Mutations in a minibinder against a bacterial PEBP family protein

The starting design was a helical minibinder of 71 residues, modelled against a bacterial protein of the PEBP family.

Target sequence: MPLNIRDLTISARQFASGERIPDAHAADHGDTAPDLKITGVPDGTVELAVIVHDPDAPLPRGFVHWVVYGIDPSTTWLDSTEGERGHREGPNGIGKRAYTGPQPPPNHGTHHYYFWVYALSTAVEGEPTREEFLATYADSIIEQNRLVGTYSA

Starting binder sequence: QYIDVSGMSTREIIRLVLKFIFEGDDAMAMNIYKQLSKNRPKLYSAFYKIPWSKVTETKEELEEKILSLLQ

The two are predicted to dock like this:
């Protein structure tokens, strides 16, 4: 097979990388997931995963805001439309199978929220936590990349 | 599961959060943090100042460190 010359990329409809995540997606306001565009999926990808992680949360492994598995490799947009029903949500940092948005304390500067996309050579079984996923599937990641959003309160 | 911390002392809250963190119960720690963000913002802020990914301290050392950050 020829070399995969695509660069796996994840972007948001509502903000550009390095920009503030709108209040609609923050925990104390609308708390809805942003719409995420995925492009450049490499050949050999069986499924995509998306994990939103804040490494700066006051926890040793940071805080997991969203976990999504089973995303079809042909998916362009991960959003709330009915066409997105093939994927599965795993447990976030509070144990819910949902997106939960940024909630940093006031006056602690800008915090960074990493929207990771993973292109996988195998299907993920069940709905592992982020930690279990990274431990089990590290060798199956063909390519990964991230979108970085910021938020301050 | 929910533990109401509004009647607890500062030291008791710190000990409880550290207990959950060291047990790996990040969900319970975060549930307490949500209460602190509303009712005890200075304490919540002190927890944020710890470089959690690099922590090697004991629970007791962290307790004293967090208390000192509230001064």
């Amino acid at each position: 097979m020829p070399l995969n010359i695509r660069d796996l990329t994840i972007s948001a409809r509502q903000f550009a990388s390095g920009e503030r995540i709108p209040d609609a997606h923050a925990a104390d306001h609308g708390d809805t997931a942003p719409d995420l565009k995925i492009t450049g999926v490499p050949d050999g990808t069986v499924e995509l995963a998306v994990i939103v992680h804040d490494p700066d949360a006051p926890l040793p492994r940071g805080f997991v805001h969203w976990v999504v598995y089973g995303i079809d490799p042909s998916t362009t947009w991960l959003d709330s439309t009915e066409g997105e029903r093939g994927h599965r949500e795993g447990p976030n940092g509070i144990g819910k199978r949902a997106y939960t948005g940024p909630q940093p304390p006031p006056n602690h500067g800008t915090h960074h929220y990493y929207f990771w996309v993973y292109a996988l050579s195998t299907a993920v079984e069940g709905e592992p936590t982020r930690e279990e996923f990274l431990a089990t599937y590290a060798d199956s990641i063909i390519e990964q990349n991230r979108l970085v959003g910021t938020y301050s309160a | 599961q929910y533990i109401d911390v509004s009647g607890m002392s500062t030291r008791e809250i710190i000990r409880l959060v550290l207990k959950f963190i060291f047990e790996g119960d990040d969900a319970m720690a975060m549930n307490i943090y949500k209460q602190l963000s509303k009712n005890r913002p200075k304490l919540y802020s002190a927890f944020y100042k710890i470089p959690w990914s690099k922590v090697t301290e004991t629970k007791e050392e962290l307790e004293e460190k967090i208390l000192s950050l509230l001064q």

The binder sat mainly on target loops, using its second and third helices. Binder residues I21, D26, Y33, Y48 and W52 gathered around the target's nonpolar stretch from A57 to P60, and both Y33 and W52 hydrogen-bonded to the backbone of target P58. On helix 2, A27 made a backbone hydrogen bond with target G93, and M30 lay against target F63 and I94. On helix 3, Y44 and Y48 leaned on target P105, while Y44 hydrogen-bonded to the backbone of target Q103 and S45 to target H108.

All structures and binding effects described here were computed, and none was measured. Each candidate was made from the template, meaning the best design up to that point, and compared with it. Mutations always refer to the binder.

The mutation A29→W was predicted to diminish binding. The alanine, on helix 2, had only grazed target L59, and with tryptophan there the binder could not be placed reliably. The large indole may have lacked room, though no dependable structure showed a clash.

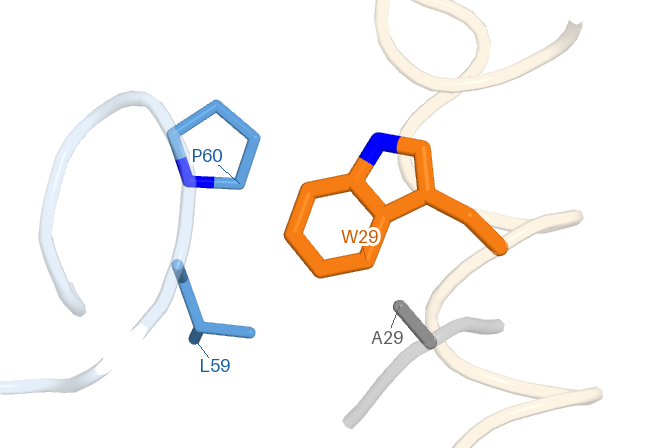
A29→W near target L59 and P60, with the old side chain in gray, the new one in orange and target residues in blue. The close-ups each come from a single predicted structure, whose polar contacts are dashed; the text goes by what most predictions agree on, which may be fewer bonds.

Combining I21→Q/A29→R/F47→I greatly diminished predicted binding. I21, on helix 1, had rested on target L59 and P60, while A29 brushed target L59 and F47, on helix 3, brushed target P58. The candidate had no trustworthy pose. Polar groups beside this nonpolar loop were a plausible cost, but no single mutation could be blamed.

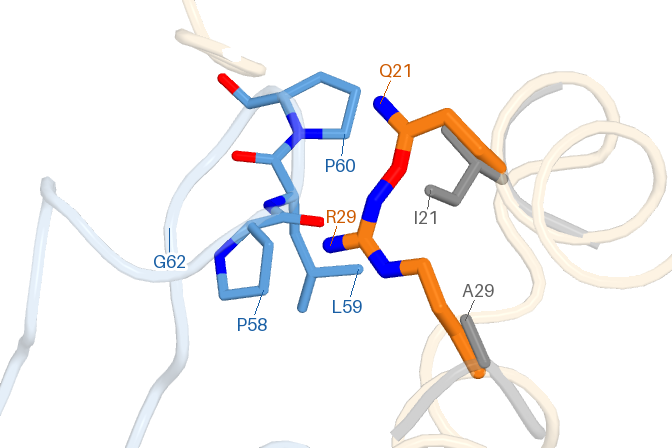
I21→Q and A29→R laid onto the template's pose, with target P58, L59, P60 and G62.

The candidate M30→Y/N31→Q/W52→F was predicted to boost binding and became the template. Y30 kept the methionine's contacts with target F63 and I94 and also reached L59. Q31 lost a faint contact with target I94. In the loop after helix 3, F52 still covered target P58, L59 and P60, although the hydrogen bond was gone. Elsewhere, binder K34, P41 and Y44 gained contacts with target Q103, P106 and P104, respectively. Broader packing may have outweighed the lost bond, with each mutation's share unknown.

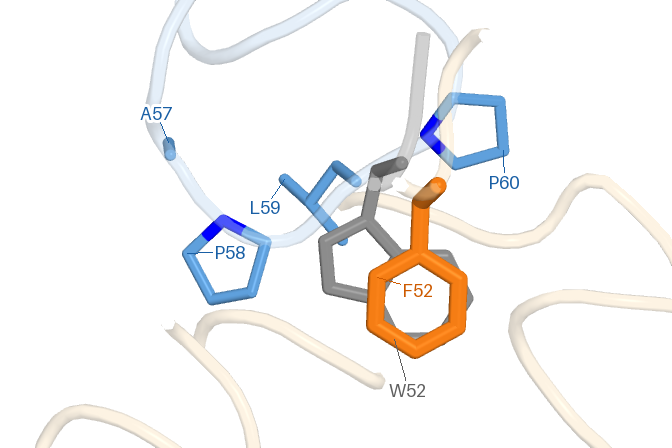
W52→F beside target A57, P58, L59 and P60.

On its own, G24→D boosted predicted binding. The glycine, in the loop between the first two helices, had made no lasting contact, whereas the aspartate formed a salt bridge with target R61. Pairing opposite charges at the edge of the nonpolar patch probably explained the gain. D24 was carried forward.

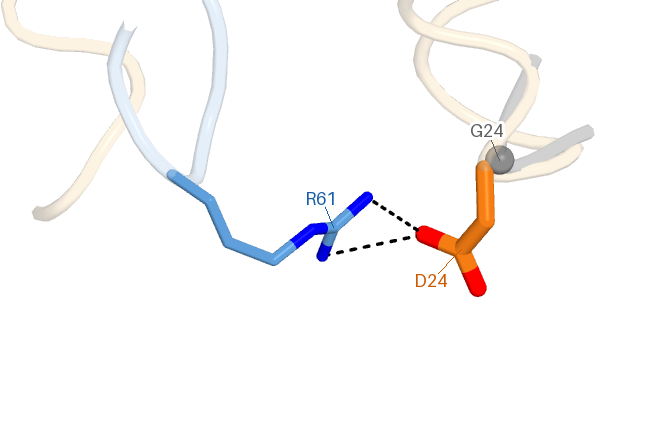
G24→D with target R61.

With D24→R/Y30→F/S37→A/R40→N, binding was predicted to diminish sharply. R24 found a salt bridge with target E131 but placed a positive charge close to target R61. F30 kept the tyrosine's partners, A37 lost light contacts with target Q103 and P106, and position 40 had no steady partner either way. Binder K34 and P41 also lost their contacts. Charge repulsion may have contributed, but it could not be separated from the other changes.

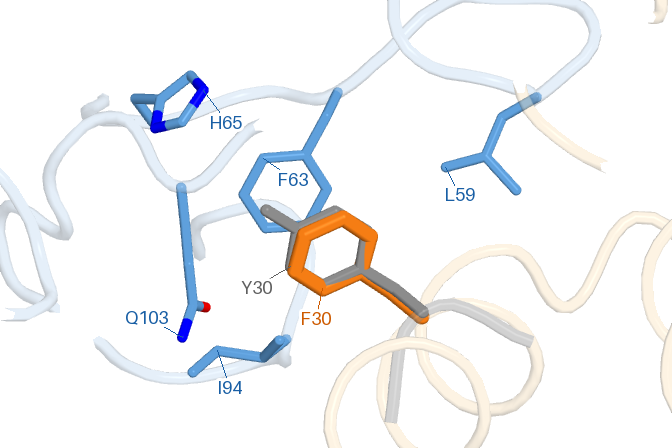
Y30→F among target L59, F63, H65, I94 and Q103.

Taken alone, S37→A left predicted binding about the same, and the template kept its serine. Either residue at this helix 2 position only skimmed target Q103 and P106, which suggested that the hydroxyl added little.

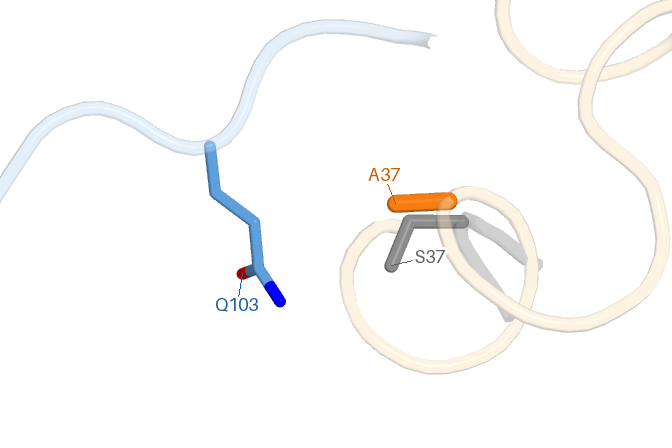
S37→A near target Q103.

Next came K19→R/Y30→F/F52→W/S53→A, which was predicted to diminish binding. Here F30 held only target F63, giving up L59 and I94. W52 covered the same residues as F52 without recovering its original hydrogen bond, R19 stayed off the target, and A53 only grazed target P60. Binder Y48 gained a hydrogen bond to target H111 and D24 packed against target R61, but P41 and F47 lost their packing and Y44 its hydrogen bond. Those losses, with the reduced coverage at position 30, may have outweighed the gains.

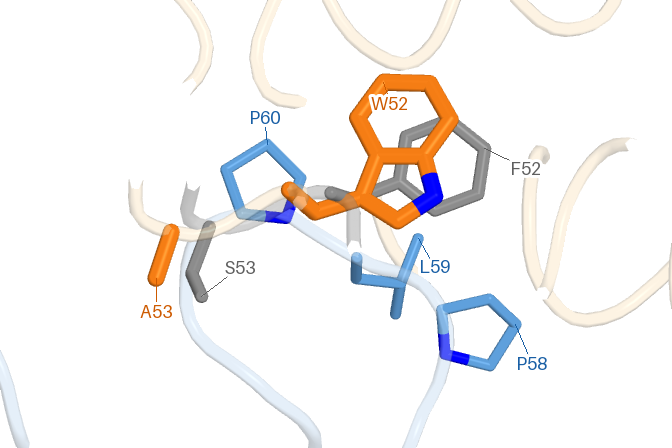
F52→W and S53→A alongside target P58, L59 and P60.

The single mutation Y44→N was predicted to diminish binding severely. The tyrosine had lain against target P104 and P105 and hydrogen-bonded to the Q103 backbone, while asparagine kept only P105. Further away, binder I21 left target L59, and A27 and Y30 left target I94. A small polar amide was probably a poor partner for this proline-rich surface.

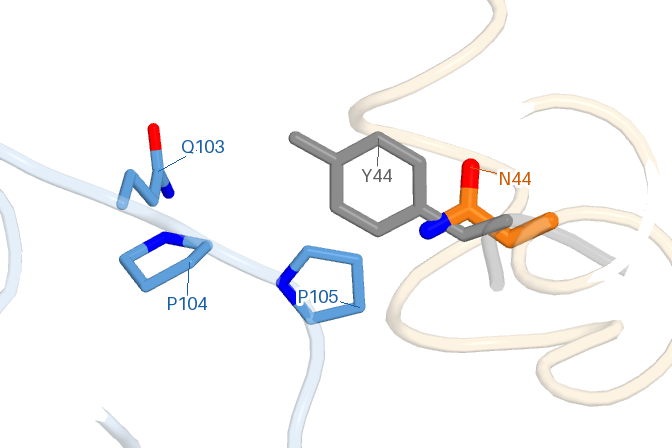
Y44→N against target Q103, P104 and P105.

R40→N, now tried by itself, greatly diminished predicted binding. Neither residue made steady contact with the target, so the contacts did not explain the result. An effect on the loop joining binder helices 2 and 3 was one possibility. This mutation might also have accounted for much of the loss in the earlier candidate that combined it with D24→R.

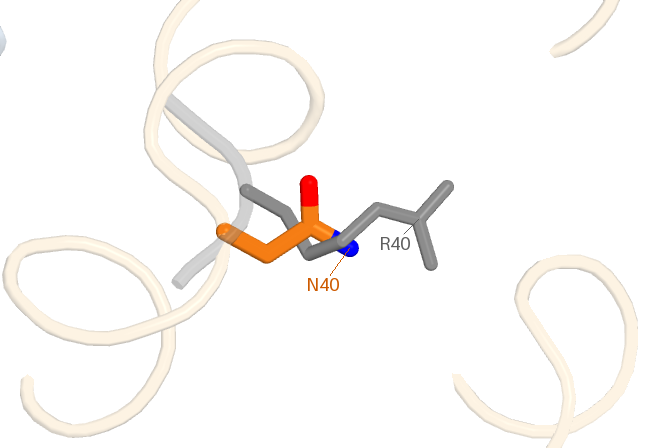
R40→N, with no target residue close enough to be drawn.

On helix 3, P41→A/Y44→F/F47→I was predicted to diminish binding steeply. In the template, P41 had met target P106, Y44 had engaged target Q103 through P105, and F47 had rested on target P58. No reliable complex emerged for the candidate. Altering contacts with two target loops at once may have unseated the helix.

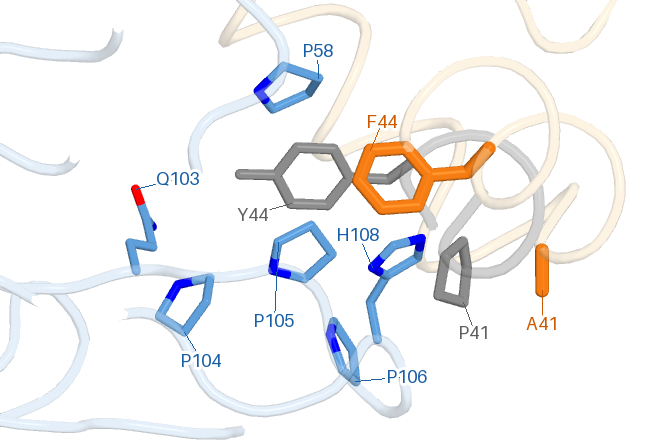
Y44→F and P41→A with target P58, Q103 through P106, and H108.

Predicted binding for A29→M/Y30→I/K34→T/F52→W was greatly diminished. The mutations replaced Y30 on target L59, F63 and I94, K34 on target Q103, and F52 on target P58 through P60, and enlarged the alanine near target L59. The new pose was too uncertain to interpret. Isoleucine and threonine both branch close to the backbone, which may have suited helix 2 poorly.

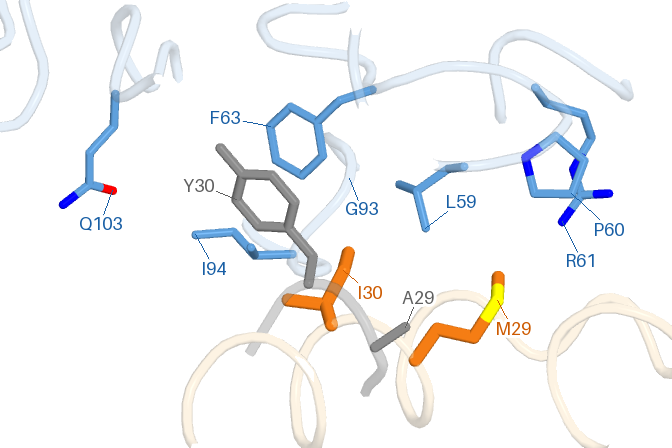
Y30→I and A29→M among target residues including L59, F63, I94 and Q103.

The set K19→R/S45→H/P51→D/T56→K was predicted to boost binding, and all four mutations entered the template. Like the serine, H45 lay against target P105 and H108, but it also hydrogen-bonded to the backbone of target P106. Binder Y44 meanwhile lost its bond to target Q103. The other three positions had no steady target contact before or after. The histidine's longer reach was the most visible explanation, although indirect effects of the others remained possible.

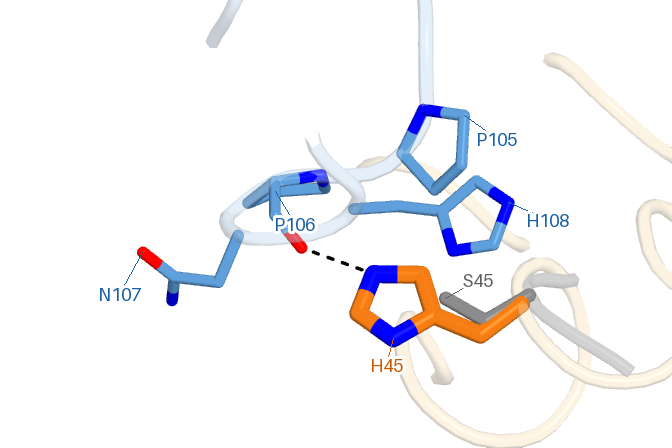
S45→H beside target P105, P106, N107 and H108.

Y30→Q strongly diminished modelled binding. In this template the tyrosine spanned target L59 and F63, whereas glutamine touched target F63 and I94. Binder Y44 regained its hydrogen bond to target Q103, but H45 lost its bond to target P106. The hydrophobic surface around position 30 seemed to favor a broad aromatic ring over a flexible polar amide, which is costly to remove from water.

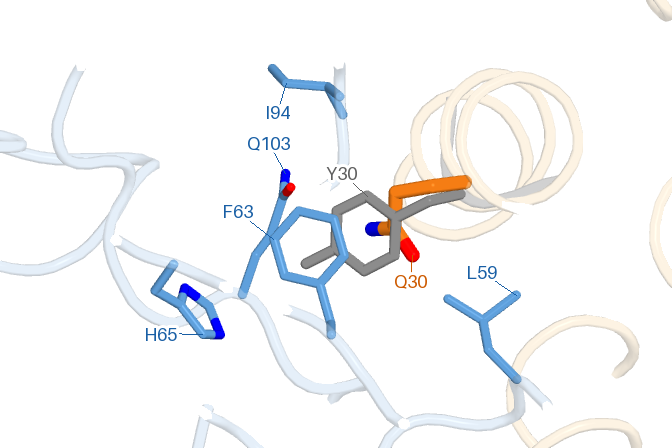
Y30→Q with target L59, F63, H65, I94 and Q103.

Along helix 2, D26→F/A29→S/Y33→V/K34→S was predicted to diminish binding by a wide margin. D26 had touched target L59 and formed a salt bridge with target R61. Y33 had covered target P58 and L59 while bonding to the P58 backbone, A29 had grazed target L59, and K34 had met target Q103. The candidate could not be positioned with confidence. Phenylalanine could not supply that salt bridge, nor valine that hydrogen bond, and either loss may have mattered.

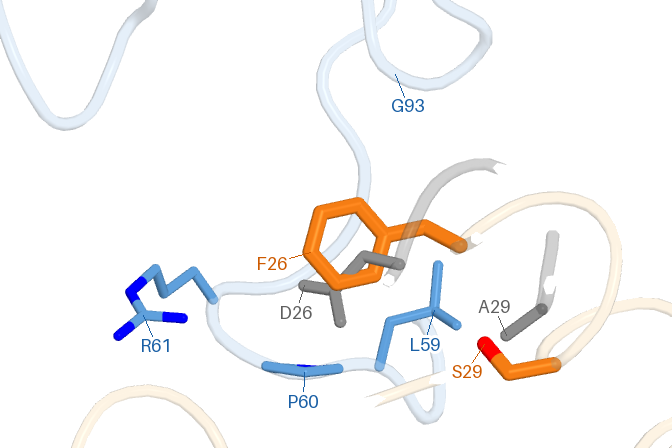
D26→F and A29→S near target L59, P60, R61 and G93.

The mutation Y44→I was predicted to boost binding and was carried forward. By then the tyrosine touched target P58 and P105 and lacked its bond to target Q103. Isoleucine kept only P105, and binder I21, H45 and Y48 lost contacts with target L59, P105 and A57, respectively, so the contacts did not explain the gain. Asparagine had also touched only P105, on an earlier template, with the opposite outcome. The contrast suggested that a nonpolar side chain better suited the proline ring.

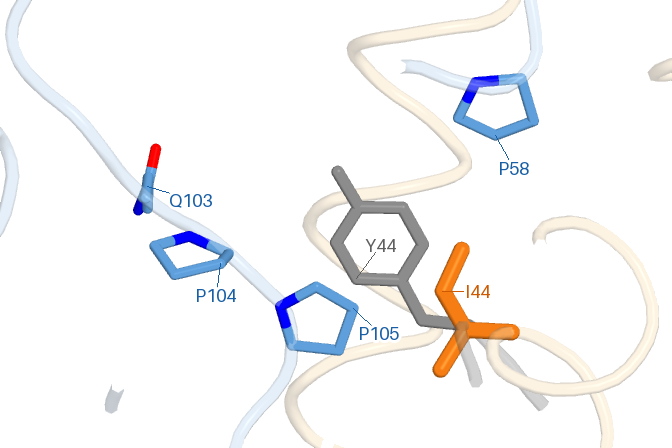
Y44→I with target P58, Q103, P104 and P105.

Together, I21→Q/A27→L/S37→F/F52→W sharply diminished predicted binding. I21 had rested on target P60, A27 on target I94, S37 by now on target P105, and F52 on target P58 through P60. No dependable pose was found. Three of the mutations enlarged side chains already touching the target, so crowding was plausible, as was a penalty for the polar glutamine.

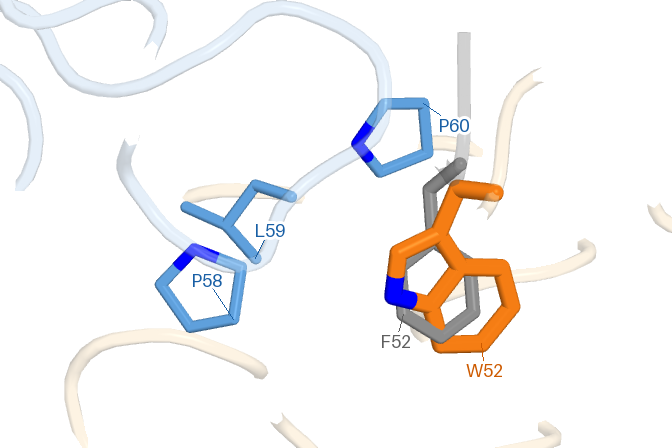
F52→W next to target P58, L59 and P60.

D24→G/H45→S/F52→W/S68→K was predicted to diminish binding, leaving the template unchanged. G24 lost the salt bridge with target R61, and S45 exchanged the bond to target P106 for hydrogen bonding with target H108. W52 kept the same partners, and K68, on helix 4, stayed off the interface. Binder I21 and Y30 regained target L59 and I94, while I44 and F47 lost target P105 and P58. Given the isolated G24→D result, the missing salt bridge was a likely contributor.

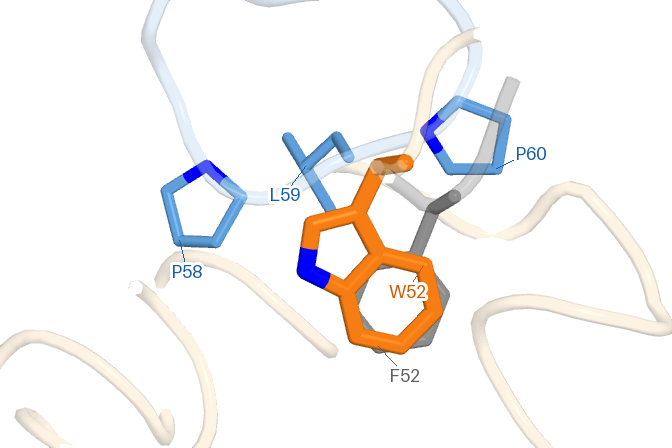
F52→W shown with target P58, L59 and P60.

The best design overall was the template that emerged from Y44→I. It carried K19→R/G24→D/M30→Y/N31→Q/Y44→I/S45→H/P51→D/W52→F/T56→K, which together were predicted to boost binding greatly over the start, and its interface was modelled with confidence.

Final binder sequence: QYIDVSGMSTREIIRLVLRFIFEDDDAMAYQIYKQLSKNRPKLIHAFYKIDFSKVKETKEELEEKILSLLQ

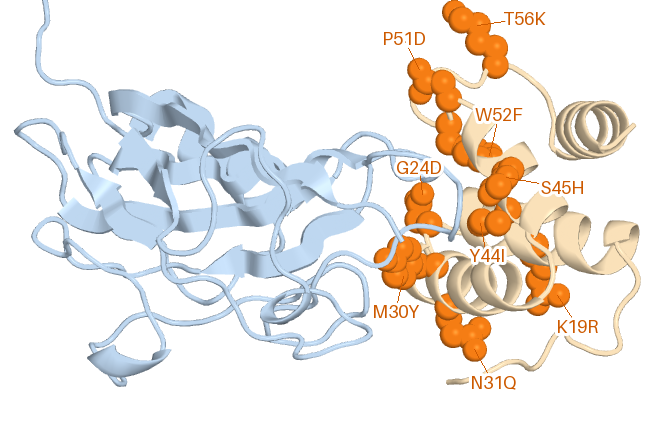
The whole final complex, with the target in pale blue, the binder in pale orange and side chains that differ from the start as orange spheres.

The predictions favored a binder that surrounded target P58, L59 and P60 with nonpolar and aromatic side chains, here I21, Y33, F47, Y48 and F52, with Y33 also bonding to the target backbone. Tyrosine at binder position 30 extended that cover to target F63, and a small A27 sat against target I94. Phenylalanine was the tentative preference over tryptophan at position 52, since that exchange was never isolated. Beside target R61, the predictions favored an acidic residue at binder position 24. On the target loop from Q103 to H108, they favored a compact nonpolar residue at position 44 and, less certainly, a histidine at 45 able to reach the target P106 backbone.

The predictions argued against polar amides at binder positions 30 and 44, tryptophan at 29, and asparagine in place of R40, even though that loop residue had no steady contact with the target. On the weaker evidence of combined mutations, they also discouraged glutamine at 21, a positive charge at 24, and the removal of D26 or Y33.